# Shaping a nanobody to an ABM domain-containing protein

The site on this target, an ABM domain-containing protein from Gammaproteobacteria, posed a problem of mixed chemistry. Its helices, strands and loops presented hydrophobic side chains beside charges of both signs, so a binder had to cover the former without burying the latter unpaired.

Target sequence: MIIVKGSFPIKEDEQPDALALVQALASASRGERGCLAYEVYLQADAPRVIMVWQQWSNLDALEIHFGSEHVGAFLDAIPDMIDGDVTSARFDVSSMDGDPIVEEVGEIVPMVLADNIILH

Starting nanobody (VHH, 126 residues): QVQLQESGGGLVQAGGSLTLSCAVSGLTLSNYILGWFRQAPGKEREFVAAIISRGGFAYYTDSVKGRFTISRDNAKNTVFLQMNSLKPEDTAVYYCAALPRSKIFYYTEPEEYDYWGQGTQVTVSS

In silico complex, binder last:
């Protein structure tokens, strides 16, 4: 599984139009084979920063996505609305489940941090 | 059928400026990431800069950030590299190259680029 995160700082007066473009991109992308999630977020303290969180089943699906017409249209439209640095990151995930909450089958428990993570 | 033709290379003094151009034919540029690579004698071809969209998203190797600017004109099927504050270490053959947009995460990897120009020599004298 592959996770992609993108952050788009938008010009203050362009935020509604940019959000509409990102939501249209998300809607089209959710229809693609291998798209597990395509989520749009606003940063709570800076709502002009639009974040996109994506989950893809494999690399082939992600490559088809970036080659698609709807991604191309988005990449052609969005640069004029940007005010700041666009950032992105790709994470290759070997397991979606992580450590089991319960060692036995079928039980669901709250997410538990590993023992070496100190919550202070 | 697909052709990338570099121009604008030459001899320039340190601190000087040059603009490289790459004319592209046989490709729809909106489907491609355009990049510049350079190769000094006895060295491997190294990434310099890439651009995904008109005037928007560009990537640079650390040694050229703030000095080089990549741009493209899709109407003219041309990509540009503006090189300012040139240093003797910038001396190399500069290559224009095209990468399918599906390969965006491999933009620094010359082996992933489908199409290459012939190269243009840039020589920076002290």
């Amino acid at each position: 599984m592959i996770i992609v995160k993108g952050s788009f700082p938008i010009k203050e007066d362009e935020q509604p139009d940019a959000l509409a473009l990102v939501q249209a991109l998300a809607s089209a992308s959710r229809g693609e084979r291998g798209c597990l999630a395509y989520e749009v977020y606003l940063q709570a303290d800076a709502p002009r920063v639009i974040m996109v969180w994506q989950q893809w089943s494999n690399l082939d699906a992600l490559e088809i996505h970036f080659g698609s017409e709807h991604v191309g249209a988005f990449l052609d439209a969005i640069p004029d609305m940007i005010d700041g640095d666009v950032t992105s990151a790709r994470f290759d995930v070997s397991s979606m489940d992580g450590d089991p909450i319960v060692e036995e089958v079928g039980e669901i428990v709250p997410m538990v941090l590993a023992d070496n993570i100190i919550l202070h | 059928q697909v052709q990338l033709q570099e121009s604008g290379g030459g001899l320039v003094q340190a601190g000087g400026s040059l603009t490289l151009s790459c004319a592209v034919s046989g490709l729809t540029l909106s489907n491609y990431i355009l990049g510049w690579f350079r190769q000094a004698p006895g060295k491997e071809r190294e990434f310099v800069a890439a651009i995904i969209s008109r005037g928007g998203f560009a990537y640079y190797t650390d040694s050229v950030k703030g000095r080089f600017t990549i741009s493209r004109d899709n109407a003219k099927n041309t990509v540009f590299l503006q090189m300012n504050s040139l240093k003797p270490e910038d001396t190399a053959v500069y290559y224009c190259a095209a990468l399918p947009r599906s390969k965006i995460f491999y933009y620094t990897e010359p082996e992933e680029y489908d199409y290459w120009g012939q190269g243009t020599q840039v020589t920076v004298s002290s």

Numbering is sequential along each chain and follows no antibody scheme. All structures and outcomes here are model predictions, plausible but never checked by experiment.

The starting nanobody approached the target with two loops. From CDR2, Ser53 and Phe57 lay against the region around the target's Leu75. From CDR3, Arg101, Ser102, Ile104 and Phe105 gathered around the target's Phe66. Each round made one substitution in the best design so far and was compared with that design.

## Round 1: Phe57Val

Phe57Val, in CDR2, sent computed binding sharply down. The phenylalanine had rested on a hydrophobic patch formed by the target's Leu75, Ile78, Pro79 and Val86, whereas the variant could not be placed reliably. Valine is also hydrophobic, but it is short and branches near the backbone, so it probably could not reach the patch. Phe57 stayed.

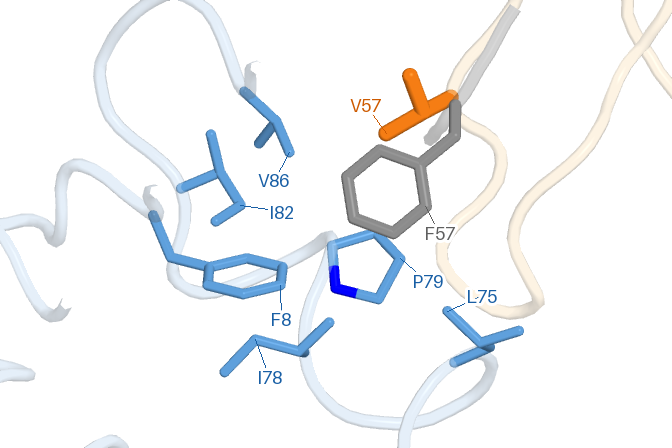
Phe57Val laid onto the earlier pose near target Leu75, Ile78, Pro79 and Val86, with the old side chain gray, the new one orange and target residues blue. Throughout, dashed lines are the polar contacts of just the one model drawn; the description keeps to bonds found in a majority of the models.

## Round 2: Arg101Thr

With Arg101Thr, in CDR3, computed binding fell steeply. Arginine had hydrogen-bonded to the backbone of the target's Phe66, Gly67 and Ser68, and without it the model found no dependable pose. Threonine's single hydroxyl on a short side chain was probably no substitute for several donors on a long one. Arg101 was retained.

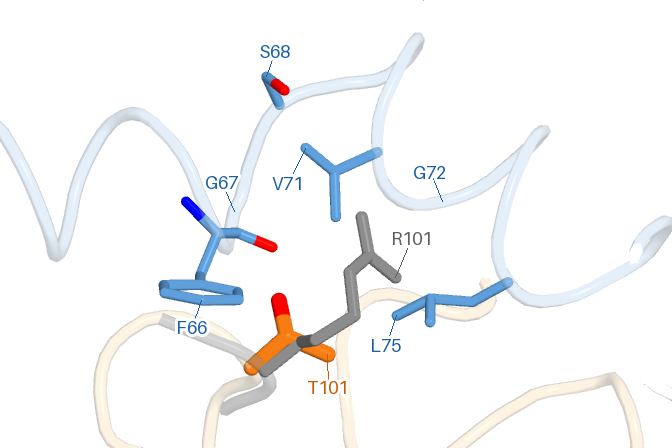
Arg101Thr overlaid on the earlier pose, beside target Phe66, Gly67 and Ser68.

## Round 3: Phe105Leu

Phe105Leu left computed binding about level. The CDR3 phenylalanine had lain against the target's Val4, Phe66 and Arg90, while leucine kept Phe66 and traded the other two for Leu62. Hydrophobic bulk therefore seemed to matter more here than aromaticity. With nothing gained, the substitution was not adopted.

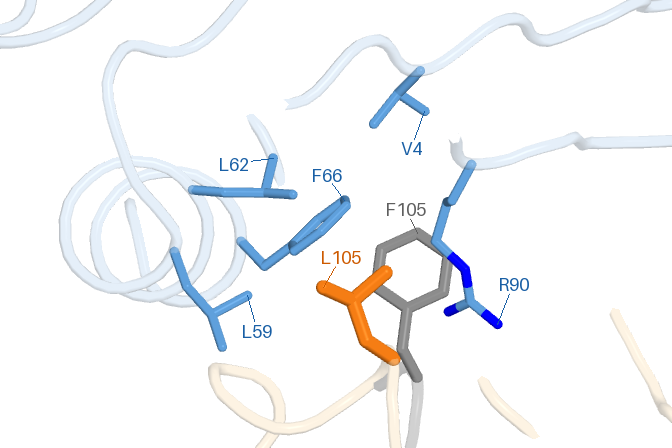
Phe105Leu among target Val4, Leu62, Phe66 and Arg90.

## Round 4: Arg101Tyr

Computed binding dropped heavily with Arg101Tyr. The arginine's hydrogen bonds to the target backbone at Phe66, Gly67 and Ser68 gave way to an uncertain placement of the whole nanobody. Tyrosine offered more length than threonine, but one hydroxyl on a rigid ring apparently could not stand in for the guanidinium group. It was discarded.

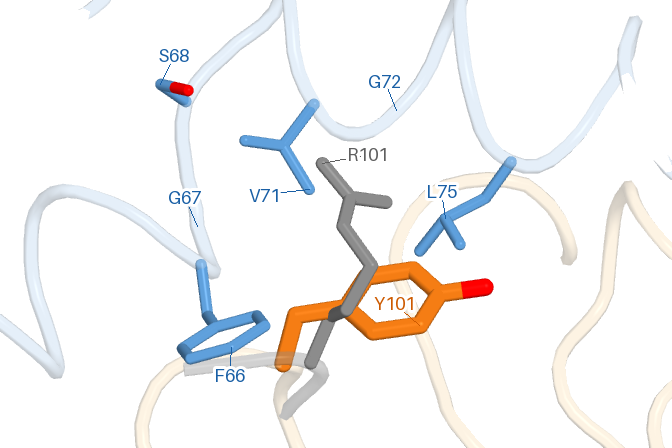
Arg101Tyr set on the earlier pose, near target Phe66, Gly67 and Ser68.

## Round 5: Lys103Tyr

Lys103Tyr brought computed binding far down and was rejected. This CDR3 lysine had no consistent contact with the target, yet the variant lacked a reliable pose, so the contacts did not explain the result. Removing a positive charge near the target's Glu63 may have contributed.

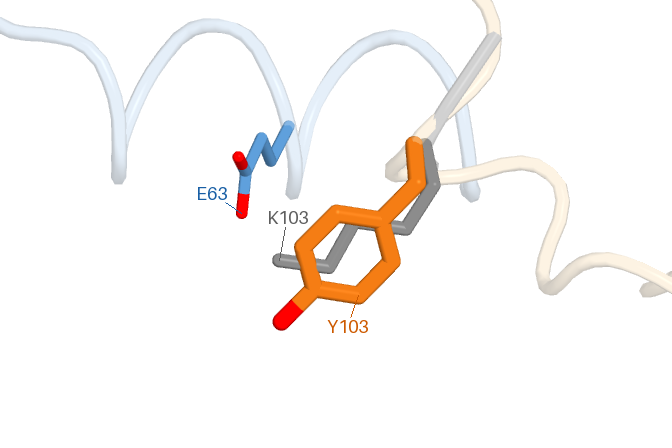
Lys103Tyr superposed on the earlier pose, with target Glu63.

## Round 6: Ser102Lys

After Ser102Lys, computed binding was much lower. The CDR3 serine had sat against the target's Glu63, and the lysine variant could not be docked with confidence. Although lysine complements glutamate in charge, this position may have had room only for a small side chain. Ser102 remained.

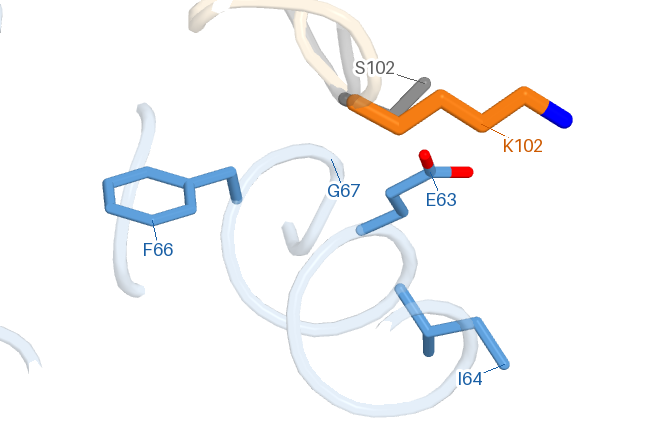
Ser102Lys placed on the earlier pose, next to target Glu63, Ile64, Phe66 and Gly67.

## Round 7: Tyr106Asp

Tyr106Asp, in CDR3, lowered computed binding by a wide margin. Tyrosine had only grazed the target's Leu59, Glu63 and Arg90, but with aspartate no trustworthy pose emerged. The short side chain may have held its negative charge near Glu63 without reaching Arg90 to pair it. The substitution was dropped.

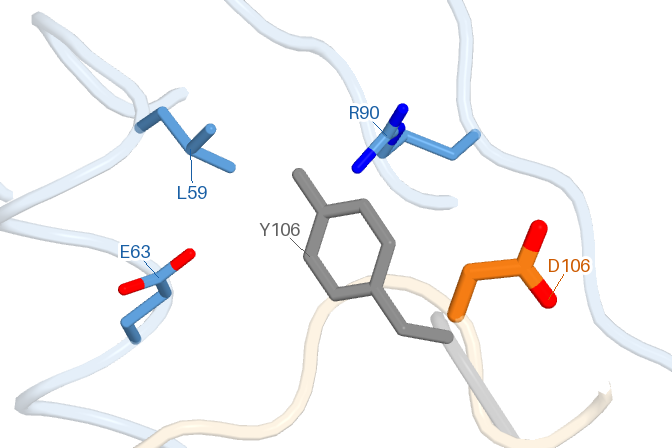
Tyr106Asp overlaid on the earlier pose, near target Leu59, Glu63 and Arg90.

## Round 8: Gly55Lys

Computed binding went down drastically with Gly55Lys. The CDR2 glycine had made no lasting target contact, so no lost interaction accounted for the variant's uncertain placement. Glycine permits backbone angles that other residues resist, and the loop may have needed that freedom or lacked space for a side chain. Gly55 stayed.

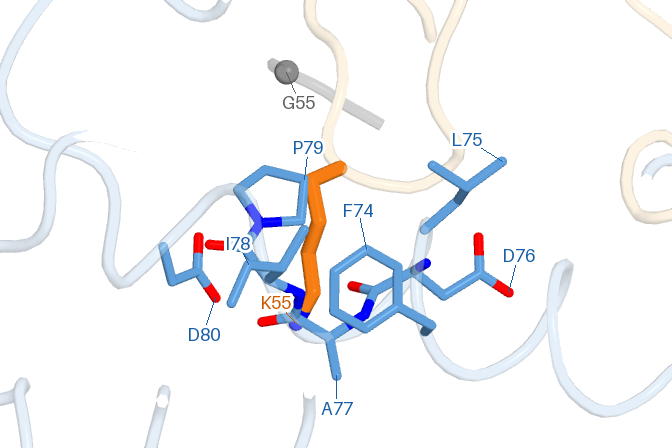
Gly55Lys laid onto the earlier pose, alongside the target stretch from Phe74 to Asp80.

## Round 9: Tyr106Glu

Tyr106Glu raised computed binding. In place of tyrosine's glancing contacts with the target's Leu59, Glu63 and Arg90, glutamate formed a salt bridge with Arg90. Aspartate had carried the same charge with the opposite result, which suggested that one extra methylene gave the carboxylate the reach it needed. This variant became the best design so far.

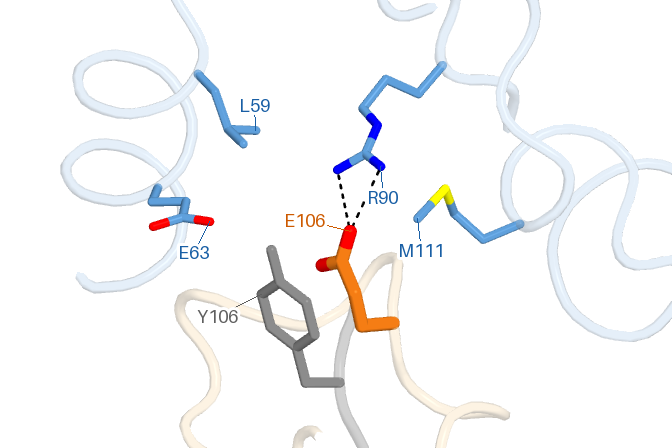
Tyr106Glu with target Leu59, Glu63 and Arg90.

## Round 10: Arg101Met

With Arg101Met, computed binding went a long way down. In the Glu106 design, arginine had bonded to the backbone of the target's Phe66 and Ser68, while methionine yielded no settled pose. Methionine is long and flexible but its side chain donates no hydrogen bonds, so reach alone was apparently insufficient. Arg101 was kept.

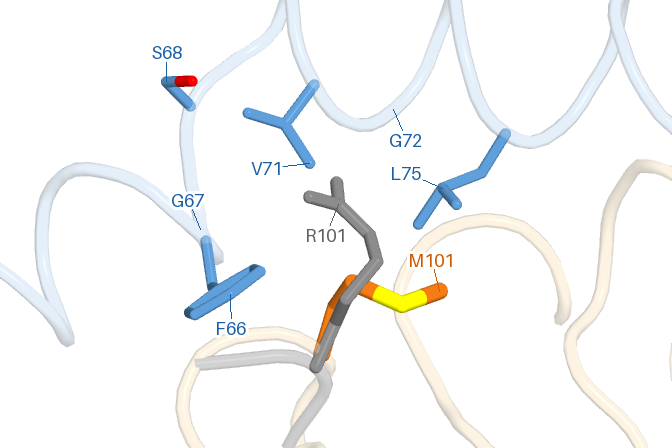
Arg101Met superposed on the earlier pose, by target Phe66, Gly67 and Ser68.

## Round 11: Arg101Trp

Arg101Trp caused a large fall in computed binding and was set aside. The arginine's bonds to the target backbone at Phe66 and Ser68 were again replaced by an unreliable placement. Tryptophan has just one side-chain donor, fixed in a bulky ring. Like threonine, tyrosine and methionine, it lacked the positive charge and multiple donors that probably suited this stretch of backbone.

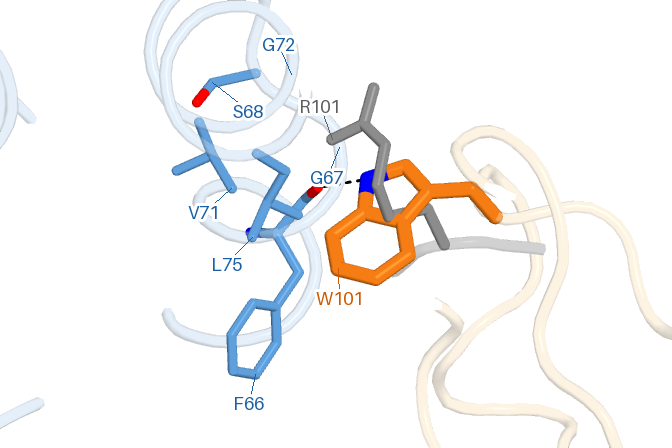
Arg101Trp near target Phe66, Gly67, Ser68 and Leu75.

## Round 12: Phe105Asp

Computed binding plunged with Phe105Asp. The ring had covered the target's Val4, Phe66, Ser88, Ala89 and Arg90, and the aspartate variant had no credible pose. Since leucine had been tolerated, the likely cause was a small, charged group on a largely nonpolar surface, a cost that nearby Arg90 did not offset. Phe105 remained.

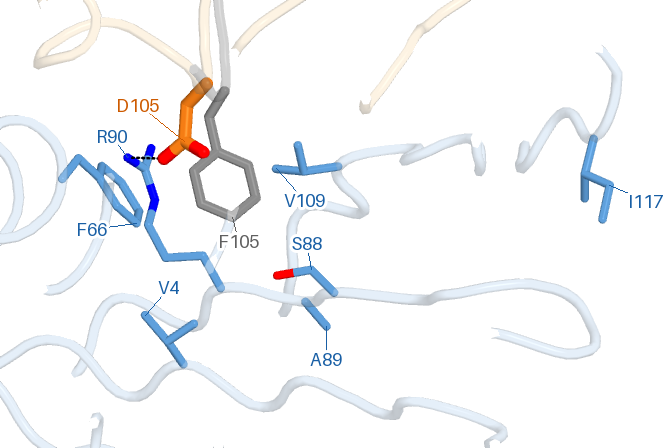
Phe105Asp with target Val4, Phe66, Ser88, Ala89 and Arg90.

## Round 13: Ile104Leu

Ile104Leu, in CDR3, moved computed binding up. Both isomers leaned on the target's Phe66, so the contacts alone did not explain the gain, although the nanobody's pose shifted. Moving the branch point away from the backbone may have let the loop settle more comfortably against the ring. Leu104 was carried forward with Glu106.

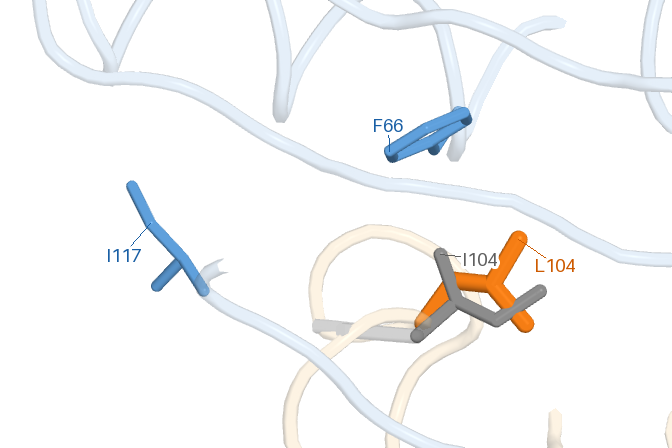
Ile104Leu beside target Phe66 and Ile117.

## Round 14: Phe57Leu

Computed binding rose with Phe57Leu. Phenylalanine had touched the target's Leu75, Ile78, Pro79 and Val86, whereas leucine kept only Pro79 and Val86, so broader coverage was not the reason. Leucine may have supplied the reach that valine lacked while fitting more easily than a ring, although valine had been tried in an earlier design. Leu57 joined the best design so far.

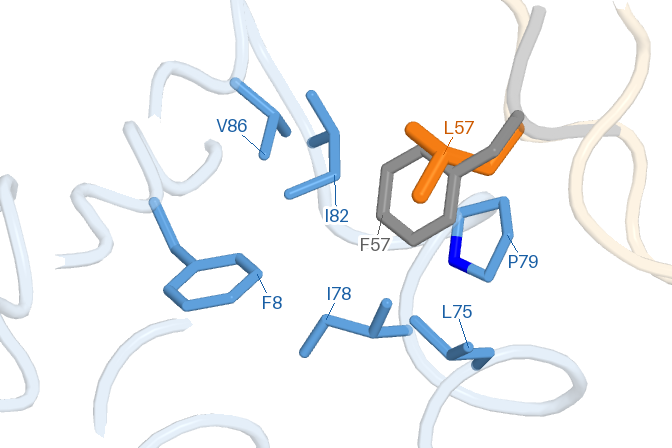
Phe57Leu at the patch containing target Leu75, Ile78, Pro79 and Val86.

## Round 15: Ser102His

Ser102His took computed binding down. Histidine still lay against the target's Glu63, as serine had, but the binder's neighboring Lys103 lost the packing and salt bridge that it had by then established with Glu63. The larger side chain probably crowded that pair, in keeping with the poor result for lysine at position 102. Serine was retained.

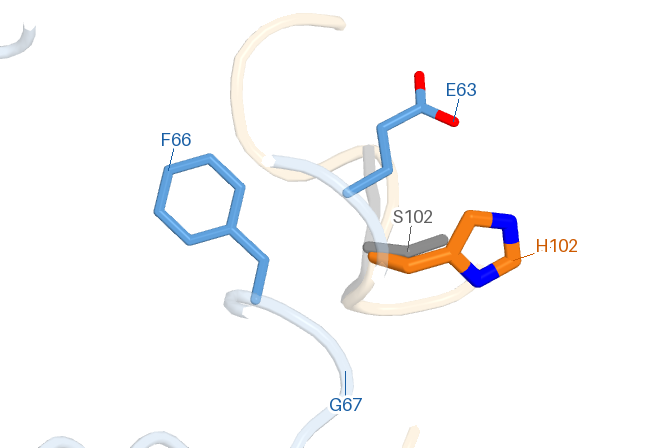
Ser102His next to target Glu63, Phe66 and Gly67.

## Round 16: Leu34Met

Leu34Met made no appreciable difference to computed binding. Neither side chain at this CDR1 position held a contact with the target, and exchanging similar hydrophobic residues presumably left the interface undisturbed. Leu34 stayed.

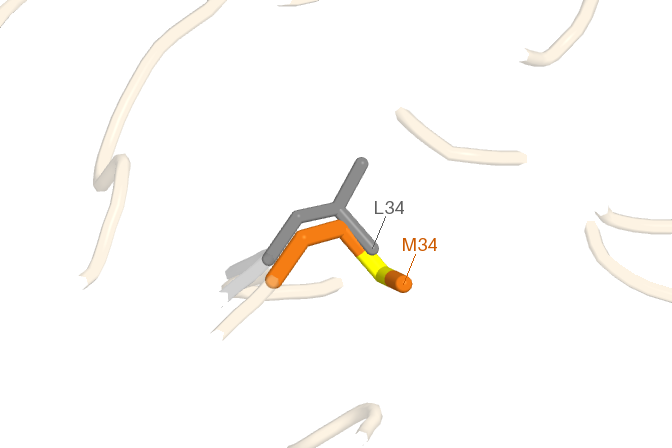
Leu34Met, with no target residue close enough to be drawn.

## Round 17: Pro110Glu

Computed binding held steady with Pro110Glu. This CDR3 position had no persistent target contact before or after, so the new charge had no partner there, and proline's rigidity seemed dispensable. The substitution was not taken up.

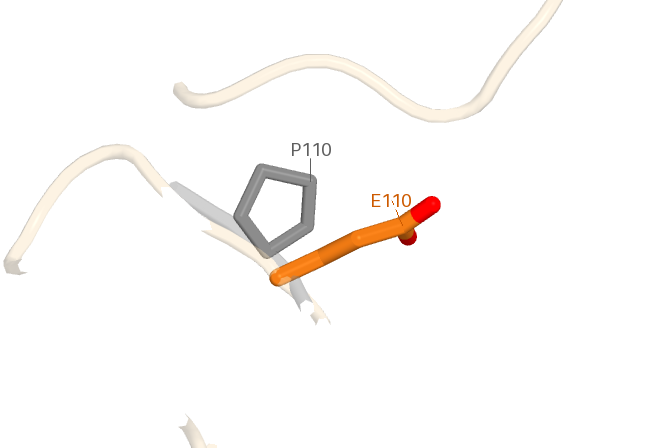
Pro110Glu, too distant from the target for any of its residues to be shown.

## Round 18: Ser53Gly

Ser53Gly left computed binding essentially unchanged. The CDR2 serine had rested on the target's Leu75 and hydrogen-bonded to its backbone, while glycine merely brushed Asp76. That bond may have been worth little more than the bonds to water it replaced. Ser53 was kept.

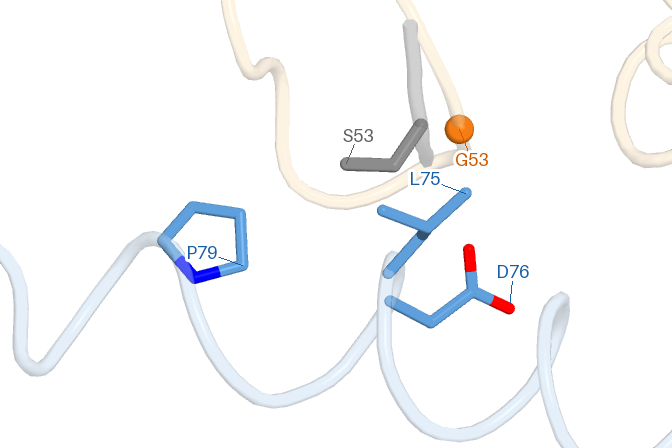
Ser53Gly near target Leu75, Asp76 and Pro79.

## The resulting design

The best design overall combined Tyr106Glu, Ile104Leu and Phe57Leu. Its computed binding was far above that of the starting nanobody, and its interface was predicted with confidence.

Final sequence: QVQLQESGGGLVQAGGSLTLSCAVSGLTLSNYILGWFRQAPGKEREFVAAIISRGGLAYYTDSVKGRFTISRDNAKNTVFLQMNSLKPEDTAVYYCAALPRSKLFEYTEPEEYDYWGQGTQVTVSS

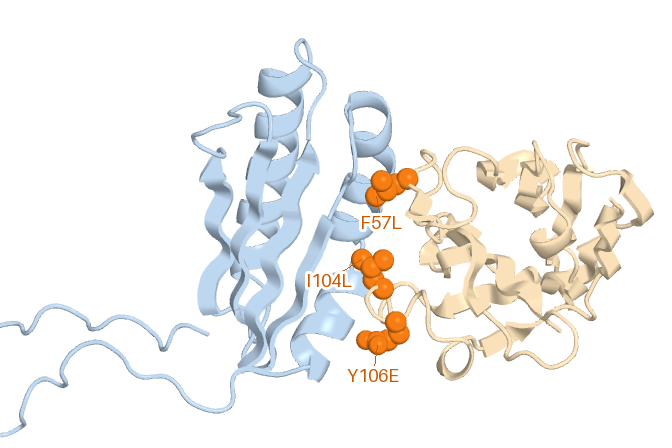
The whole final complex, with the target pale blue, the binder pale orange and the side chains that differ from the start as orange spheres.

## What this target wants from a binder

The predictions favored a CDR3 combining polar anchors with a hydrophobic center. The binder's Arg101 bonded to the target backbone at Phe66, Gly67 and Ser68, and none of its tested replacements was tolerated. Position 104 preferred leucine to isoleucine against the target's Phe66, while position 105 needed a sizable hydrophobic residue, either phenylalanine or leucine. On the flanks, a small Ser102 appeared to leave room for Lys103 to pair with the target's Glu63, and Glu106 reached the target's Arg90.

In CDR2, the predictions favored leucine at position 57, against the target's Pro79 and Val86, and glycine over lysine at 55. The binder's Arg54 and framework Lys65 also formed salt bridges with the target's Asp76 and Asp85, respectively, though neither was varied. Positions 34, 53 and 110 were indifferent to the substitutions tried.

The predictions argued against losing Arg101, enlarging residue 102, placing tyrosine at 103 or putting a negative charge at 105. They also disfavored side chains of the appropriate chemical class that seemed too short for their partners, namely valine at 57 and aspartate at 106.